Scientist: The target is uteroglobin, with this sequence: EVCQGFLNVTETLFVGTLSSYEAALEPFVPDADMKVAGTQLKKLVDTLPEKAKESILKLMVHSFLP

The starting design is an antibody Fv: VH: EVQLVESGPSLVKPSQTLSLTCSVTGDSNPKSLDNWIRKFPGNKLEFMGYIFFSIFTVYKPSLKSRISITRDTSKNQYFLQLNSVTAEDTATYYCARYVMTYEPEPEFKVYWGQGTSVTVSS VL: DIQMTQTTSSLSASLGDGITISCRASQDIRNSLNWYQQKPDGTVKLLIYYASSLASGVPSRFSGSGSGTDYSLTISNLEQEDIATYFCQQFNPDTSTFGGGTKLEIK

Computed backbone of the complex, before any changes:
Amino acid sequence: EVCQGFLNVTETLFVGTLSSYEAALEPFVPDADMKVAGTQLKKLVDTLPEKAKESILKLMVHSFLP
Amino acid sequence: EVQLVESGPSLVKPSQTLSLTCSVTGDSNPKSLDNWIRKFPGNKLEFMGYIFFSIFTVYKPSLKSRISITRDTSKNQYFLQLNSVTAEDTATYYCARYVMTYEPEPEFKVYWGQGTSVTVSS
Amino acid sequence: DIQMTQTTSSLSASLGDGITISCRASQDIRNSLNWYQQKPDGTVKLLIYYASSLASGVPSRFSGSGSGTDYSLTISNLEQEDIATYFCQQFNPDTSTFGGGTKLEIK
């Protein structure tokens, strides 16, 4: 499912390794520029304080619920 | 068919830790909100907490000091630990998986286990 | 904490009748309300989510309505299989609470 694929990308972005995040992107067939942007985003997210990540994850639960 | 099965002890002594497992079969192990809910004698339901993205947890405030929910995604299982139990924790414990699907339209699905009876007694 | 109140703890009705079960929240819950059916054998099934959306596989004789603090589940054309206890649940990312339940008997 496309929406489960997006959720998998989002999960690995916040709680996964770089390699698991890159694997999660492959079903979306990213081109080279998208892969670079994705890697840069992952590295940025990995620098966030844990409280910031928790706040973003809580917002994501809002979007998960109807 | 998606099935959730609760397992663990049916009798626990006061002050001990109640540990339960929810085993899920019949689905694709989707991203979900994985809940624990209990039903007291007298048929009152209580939300205990959920886990999301394998690590993000939310707990009922009155339980927060003694509850832990964890997940083993590779086994499609999640777990409840409730510390320092008393007779007031006697209940039927349910696991429930909340899943949002989007095709053909957005749809919210909830799968419950059959429940497991736990008595806290000396 | 958000309190969910189902003032009617039990109802008795005849086959073919319609009934309405009420659920009141202690504060505005913005339609974040589910209805569940628990059969006598203990099995639990989602009926309605987001106050009025019918869950997959649930007969259309079930409907949900309401907003703000006041919500209702309506069951029309009652059938024997509708013998159950009905619970409302408020669910948001920070908290969830259940109503006390309404037991339906068919006479």

How does it sit?

Colleague: Structures and binding outcomes alike are computed here, not measured. Numbering runs sequentially along each chain; binder residues carry HC (heavy chain) or LC (light chain), and unprefixed ones are the target's.

The site is mostly helical. In CDR-H2, HC F52, F53, I55 and F56 cover a largely hydrophobic surface including L7, V15, L57, V61 and F64. HC K31 and S54 make polar contacts with E11. CDR-H3 reaches C3 and the stretch from F64 to P66, while LC P93 rests against K58, V61 and H62, and LC D94 forms a salt bridge with K58. Each round edits the template, meaning the best design so far.

Scientist: What does T to R at HC position 101, in CDR-H3, do?

Colleague: Predicted affinity is about unchanged, so the template stays. Neither side chain touches the target steadily, and small packing losses at Q4 and L7 seem to matter little.

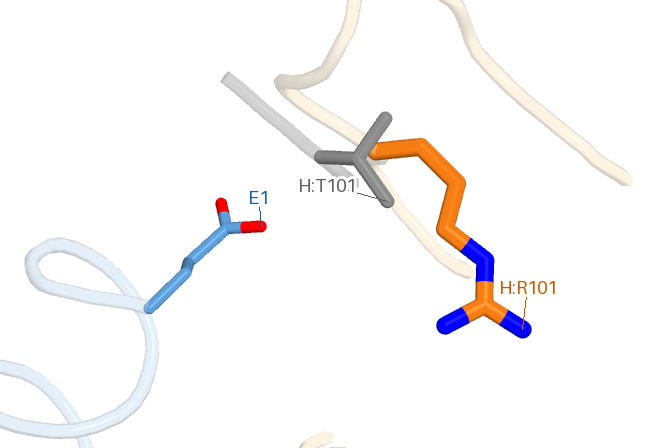
HC T101R near E1, with the old side chain gray, the new one orange and target residues blue. Throughout, dashed lines are the polar contacts of just the one model drawn; the description keeps to bonds found in a majority of the models.

Scientist: And F to E at HC position 53, in CDR-H2?

Colleague: The modelled interface deteriorates. The ring packs against L7, T10, E11 and L57, whereas glutamate meets only E11, bringing like charges together. That repulsion may explain why HC K31 and S54 also lose hydrogen bonds.

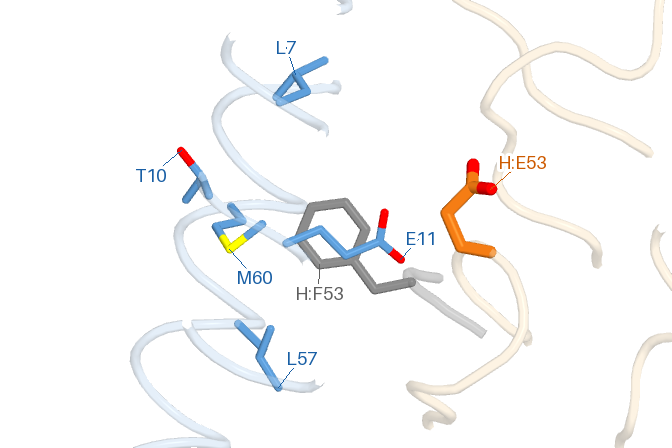
HC F53E with L7, T10, E11, L57 and M60.

Scientist: What about D to Q at LC position 94, in CDR-L3?

Colleague: It underperforms in silico. Glutamine lacks the charge that pairs aspartate with K58, a plausible cause, but the variant cannot be placed reliably enough to read its contacts.

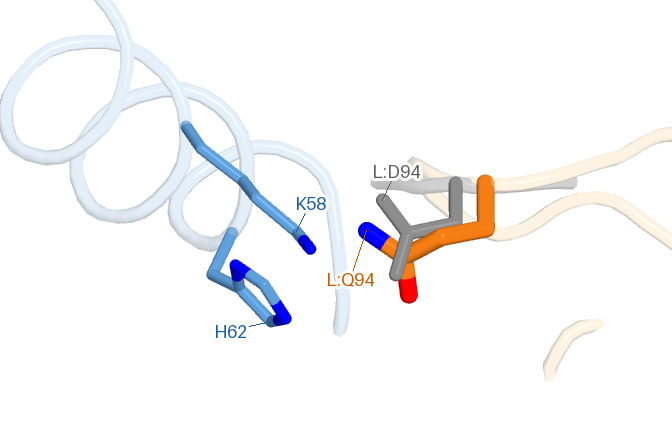
LC D94Q with K58 and H62.

Scientist: How does M to S at HC position 100, in CDR-H3, fare?

Colleague: Predicted affinity increases, and this becomes the template. Methionine simply leans on F64, while serine hydrogen-bonds to its backbone, and HC F52 gains contact with M60. A smaller polar residue may let the neighbouring loops settle more snugly.

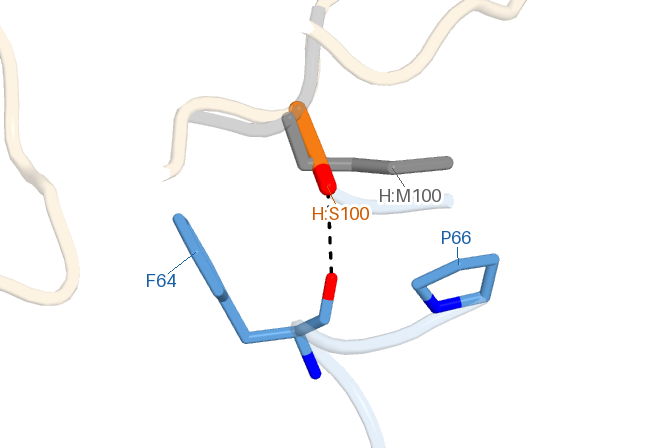
HC M100S with F64 and P66.

Scientist: Suppose we change L to W at HC position 33, in CDR-H1.

Colleague: Predicted affinity decreases. Tryptophan keeps leucine's contacts with F64 and L65 and adds V61. Despite some gains elsewhere too, HC Y50 loses V61 and HC F52 loses M60 and F64, so the bulky ring probably displaces useful neighbours.

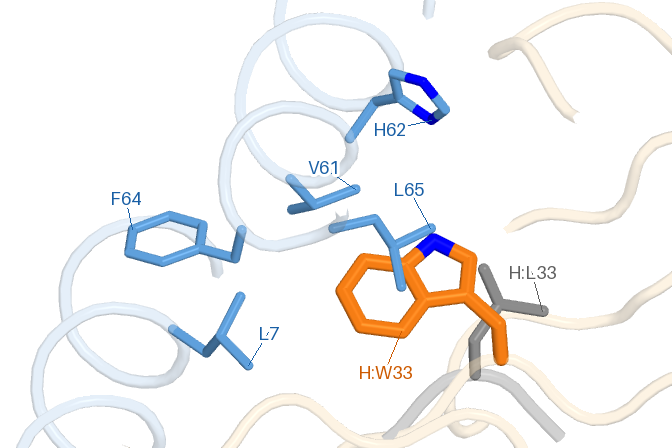
HC L33W with L7, V61, H62, F64 and L65.

Scientist: And S to Q at HC position 100?

Colleague: The modelled interface holds level, and serine stays. Glutamine packs against F64 without serine's bond to the backbone, so that bond alone is unlikely to explain what suits this position.

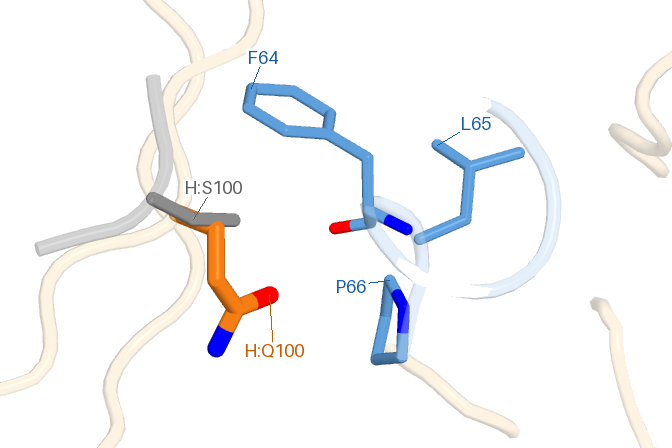
HC S100Q with F64, L65 and P66.

Scientist: What happens with Y to F at HC position 102, in CDR-H3?

Colleague: It performs about equally in silico, so tyrosine remains. Tyrosine lies against E1, V2 and C3 and hydrogen-bonds to the V2 backbone. Phenylalanine keeps only C3, which suggests the hydroxyl contributes little.

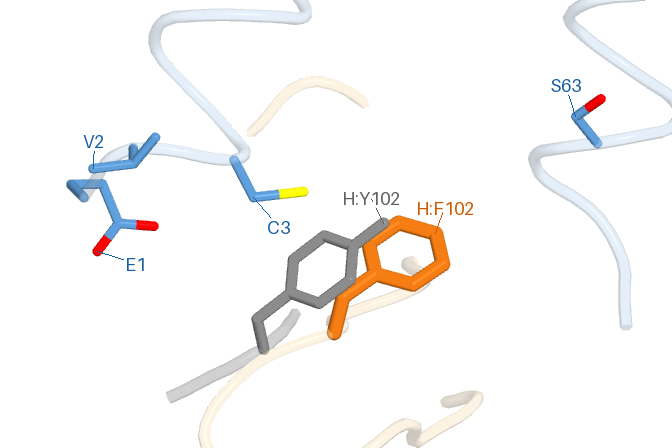
HC Y102F with E1, V2, C3 and S63.

Scientist: How about P to V at LC position 93, in CDR-L3?

Colleague: Predicted affinity barely moves, and proline is kept. Valine retains K58 and V61 but gives up H62 and L65, while HC L33 picks up V61. Another compact nonpolar residue apparently serves here.

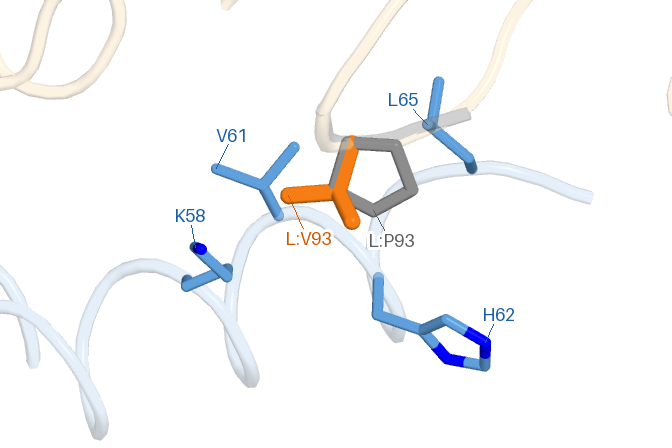
LC P93V with K58, V61, H62 and L65.

Scientist: And Y to W at HC position 50, in CDR-H2?

Colleague: This one underperforms in silico. Tyrosine packs against V61, but tryptophan only grazes L65, and HC F52 loses M60. The larger ring seems a poor fit for the space.

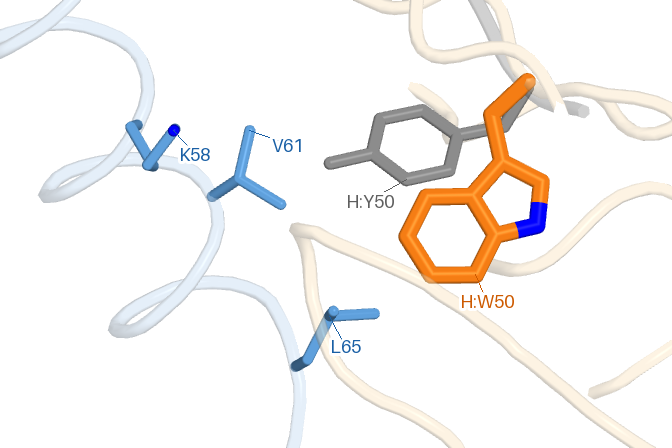
HC Y50W with K58, V61 and L65.

Scientist: What does Y to G at HC position 102 do?

Colleague: The modelled interface is about as good as before, and the template is unchanged. Glycine loses all steady contact with E1, V2 and C3. Chain ends are often flexible, which may be why holding this one earns so little.

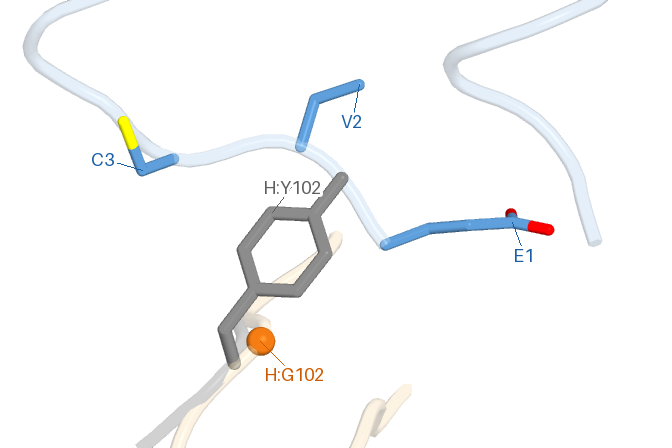
HC Y102G with E1, V2 and C3.

Scientist: What about F to P at HC position 53?

Colleague: It outperforms the template in silico and replaces it. Of the ring's partners, L7, T10, E11 and L57, proline keeps only E11, and HC K31 loses contacts too. However, HC F52 now reaches L7, and the backbones of HC S54 and I55 hydrogen-bond to E11. Proline restricts backbone rotation, so it probably holds the loop in a shape that cradles the glutamate.

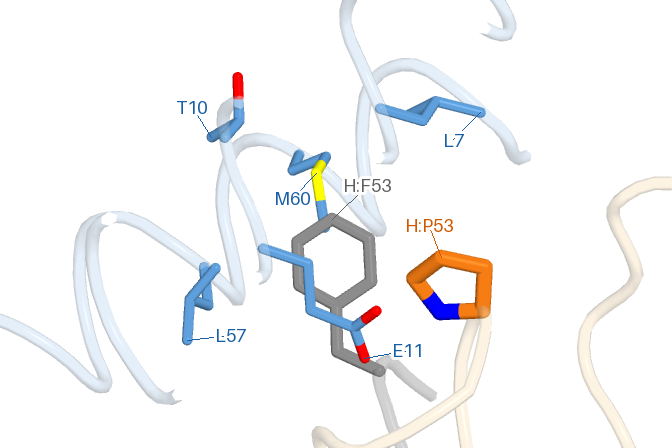
HC F53P with L7, T10, E11, L57 and M60.

Scientist: And P to V at that same HC position 53?

Colleague: Predicted affinity decreases. Valine also touches E11, and HC K31 regains its salt bridge there, but the backbone bonds from HC S54, I55 and F56 to E11 disappear. That supports loop shape as proline's contribution.

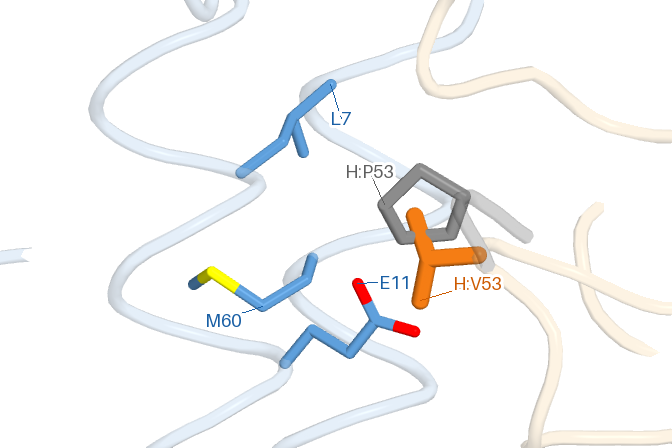
HC P53V with L7, E11 and M60.

Scientist: How does P to D at LC position 93 fare?

Colleague: The modelled interface deteriorates sharply. Proline sits against K58, V61 and H62, whereas aspartate merely brushes H62, and the binder shifts. Since valine is tolerated, the likely problem is putting a charge where nonpolar packing is needed.

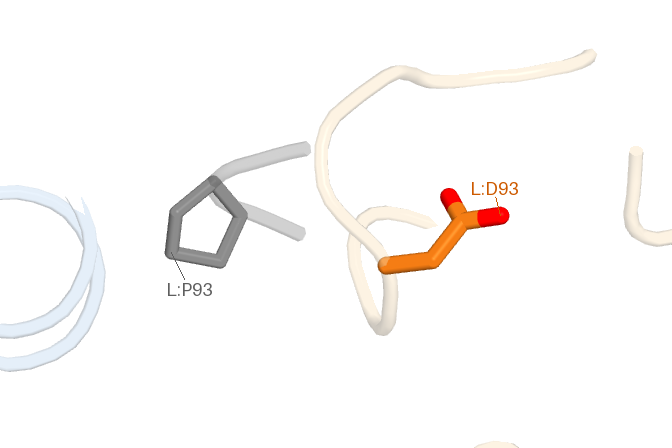
LC P93D, with the old binder overlaid on the new pose and no target residue close enough to draw.

Scientist: And S to T at LC position 53, in CDR-L2?

Colleague: There is no real change in predicted affinity, so serine stays. Neither residue makes lasting contact with the target, leaving the extra methyl little to do.

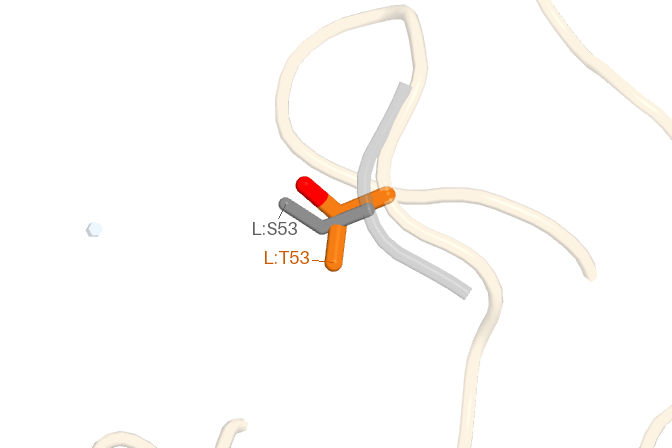
LC S53T, with no target residue near enough to show.

Scientist: What does Y to W at HC position 50 do on the present template?

Colleague: It underperforms in silico by a wide margin. Tyrosine still rests on V61, while the tryptophan variant has no dependable pose. Crowding would fit both attempts, though no contacts confirm it here.

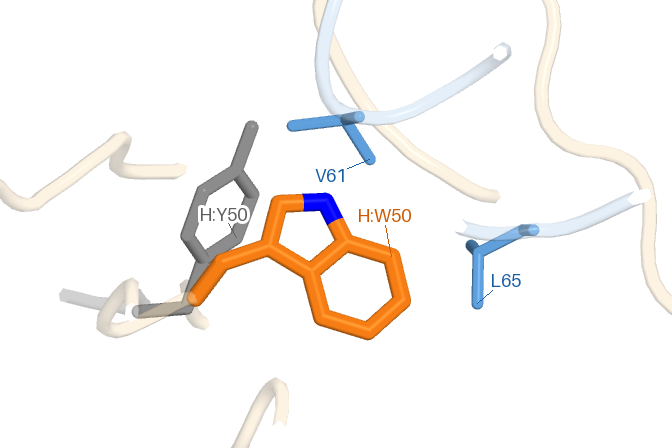
HC Y50W with V61 and L65.

Scientist: And F to Q at HC position 52, in CDR-H2?

Colleague: Predicted affinity decreases steeply. Phenylalanine nestles among L7, M60, V61 and F64, a hydrophobic patch that polar glutamine would be expected to fill poorly. The variant's placement is too uncertain to say more.

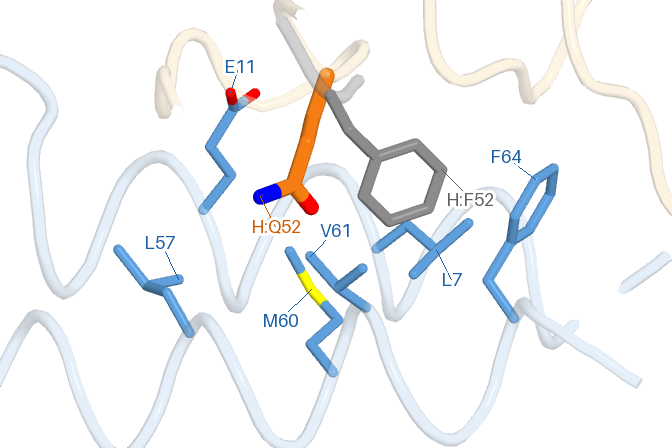
HC F52Q, overlaid on the earlier design's pose, with L7, E11, L57, M60, V61 and F64.

Scientist: What about D to E at LC position 94?

Colleague: The modelled interface deteriorates greatly, although glutamate keeps the salt bridge and also packs against K58. Elsewhere, HC K31 regains contacts, but HC F52 loses L7 and the HC S54 and I55 backbones let go of E11. The extra length may nudge the binder out of register. With glutamine also unfavourable, aspartate's short reach seems to matter.

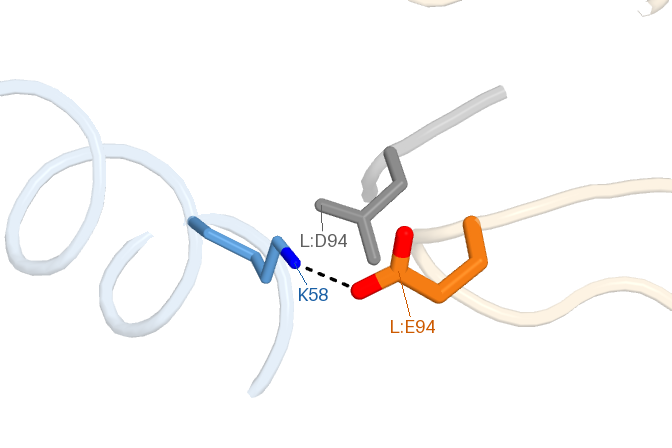
LC D94E with K58.

Scientist: And S to N at HC position 100?

Colleague: The modelled interface improves, and asparagine is carried forward. Like serine, it packs against F64 and hydrogen-bonds to its backbone. The only addition is LC P93 touching L65, so the contacts explain little of the gain.

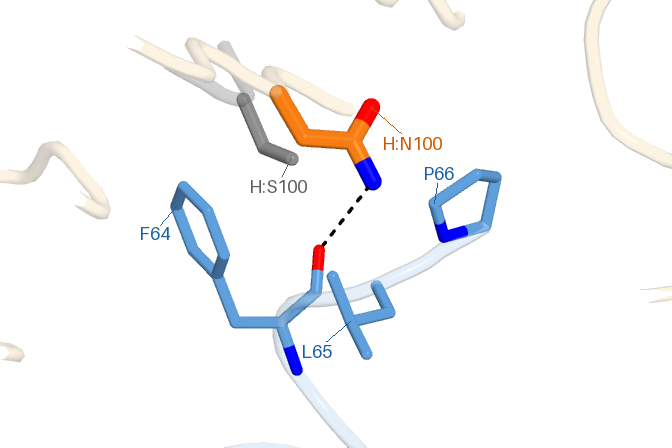
HC S100N with F64, L65 and P66.

Scientist: Which design is best overall?

Colleague: That one, combining F to P at HC position 53 with M to N at HC position 100. It far outperforms the starting design in silico, and its interface is predicted with confidence: VH: EVQLVESGPSLVKPSQTLSLTCSVTGDSNPKSLDNWIRKFPGNKLEFMGYIFPSIFTVYKPSLKSRISITRDTSKNQYFLQLNSVTAEDTATYYCARYVNTYEPEPEFKVYWGQGTSVTVSS VL: DIQMTQTTSSLSASLGDGITISCRASQDIRNSLNWYQQKPDGTVKLLIYYASSLASGVPSRFSGSGSGTDYSLTISNLEQEDIATYFCQQFNPDTSTFGGGTKLEIK

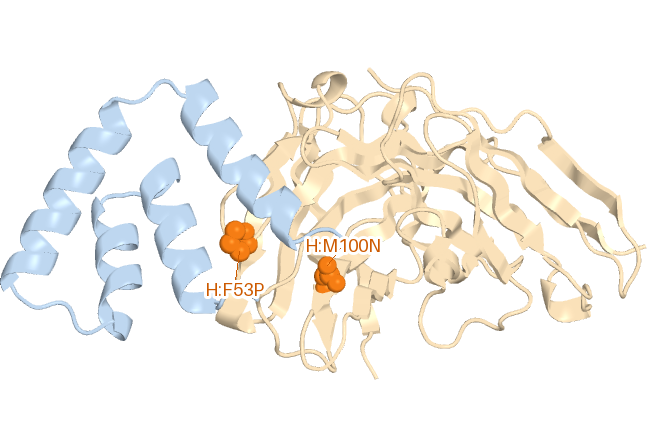
The final complex, with the target pale blue, the binder pale orange and side chains that differ from the start as orange spheres.

Scientist: So what does this target want from a binder?

Colleague: The predictions favor an aromatic anchor, HC F52, in the patch formed by L7, M60, V61 and F64, with HC Y50 and F56 packing alongside. They favor proline at HC 53, where the following backbone grips E11, and a short polar residue at HC 100, preferably asparagine, against F64. On the light chain, they favor a compact nonpolar residue at LC 93 over V61 and aspartate at LC 94 facing K58. HC 101, HC 102 and LC 53 appear indifferent to the edits tried.

They argue against tryptophan at HC 33 or 50, glutamine at HC 52, an acid at HC 53 or LC 93, and a longer side chain at LC 94. An added contact appears to be a poor trade when it loosens the hydrophobic anchor or the backbone's hold on E11.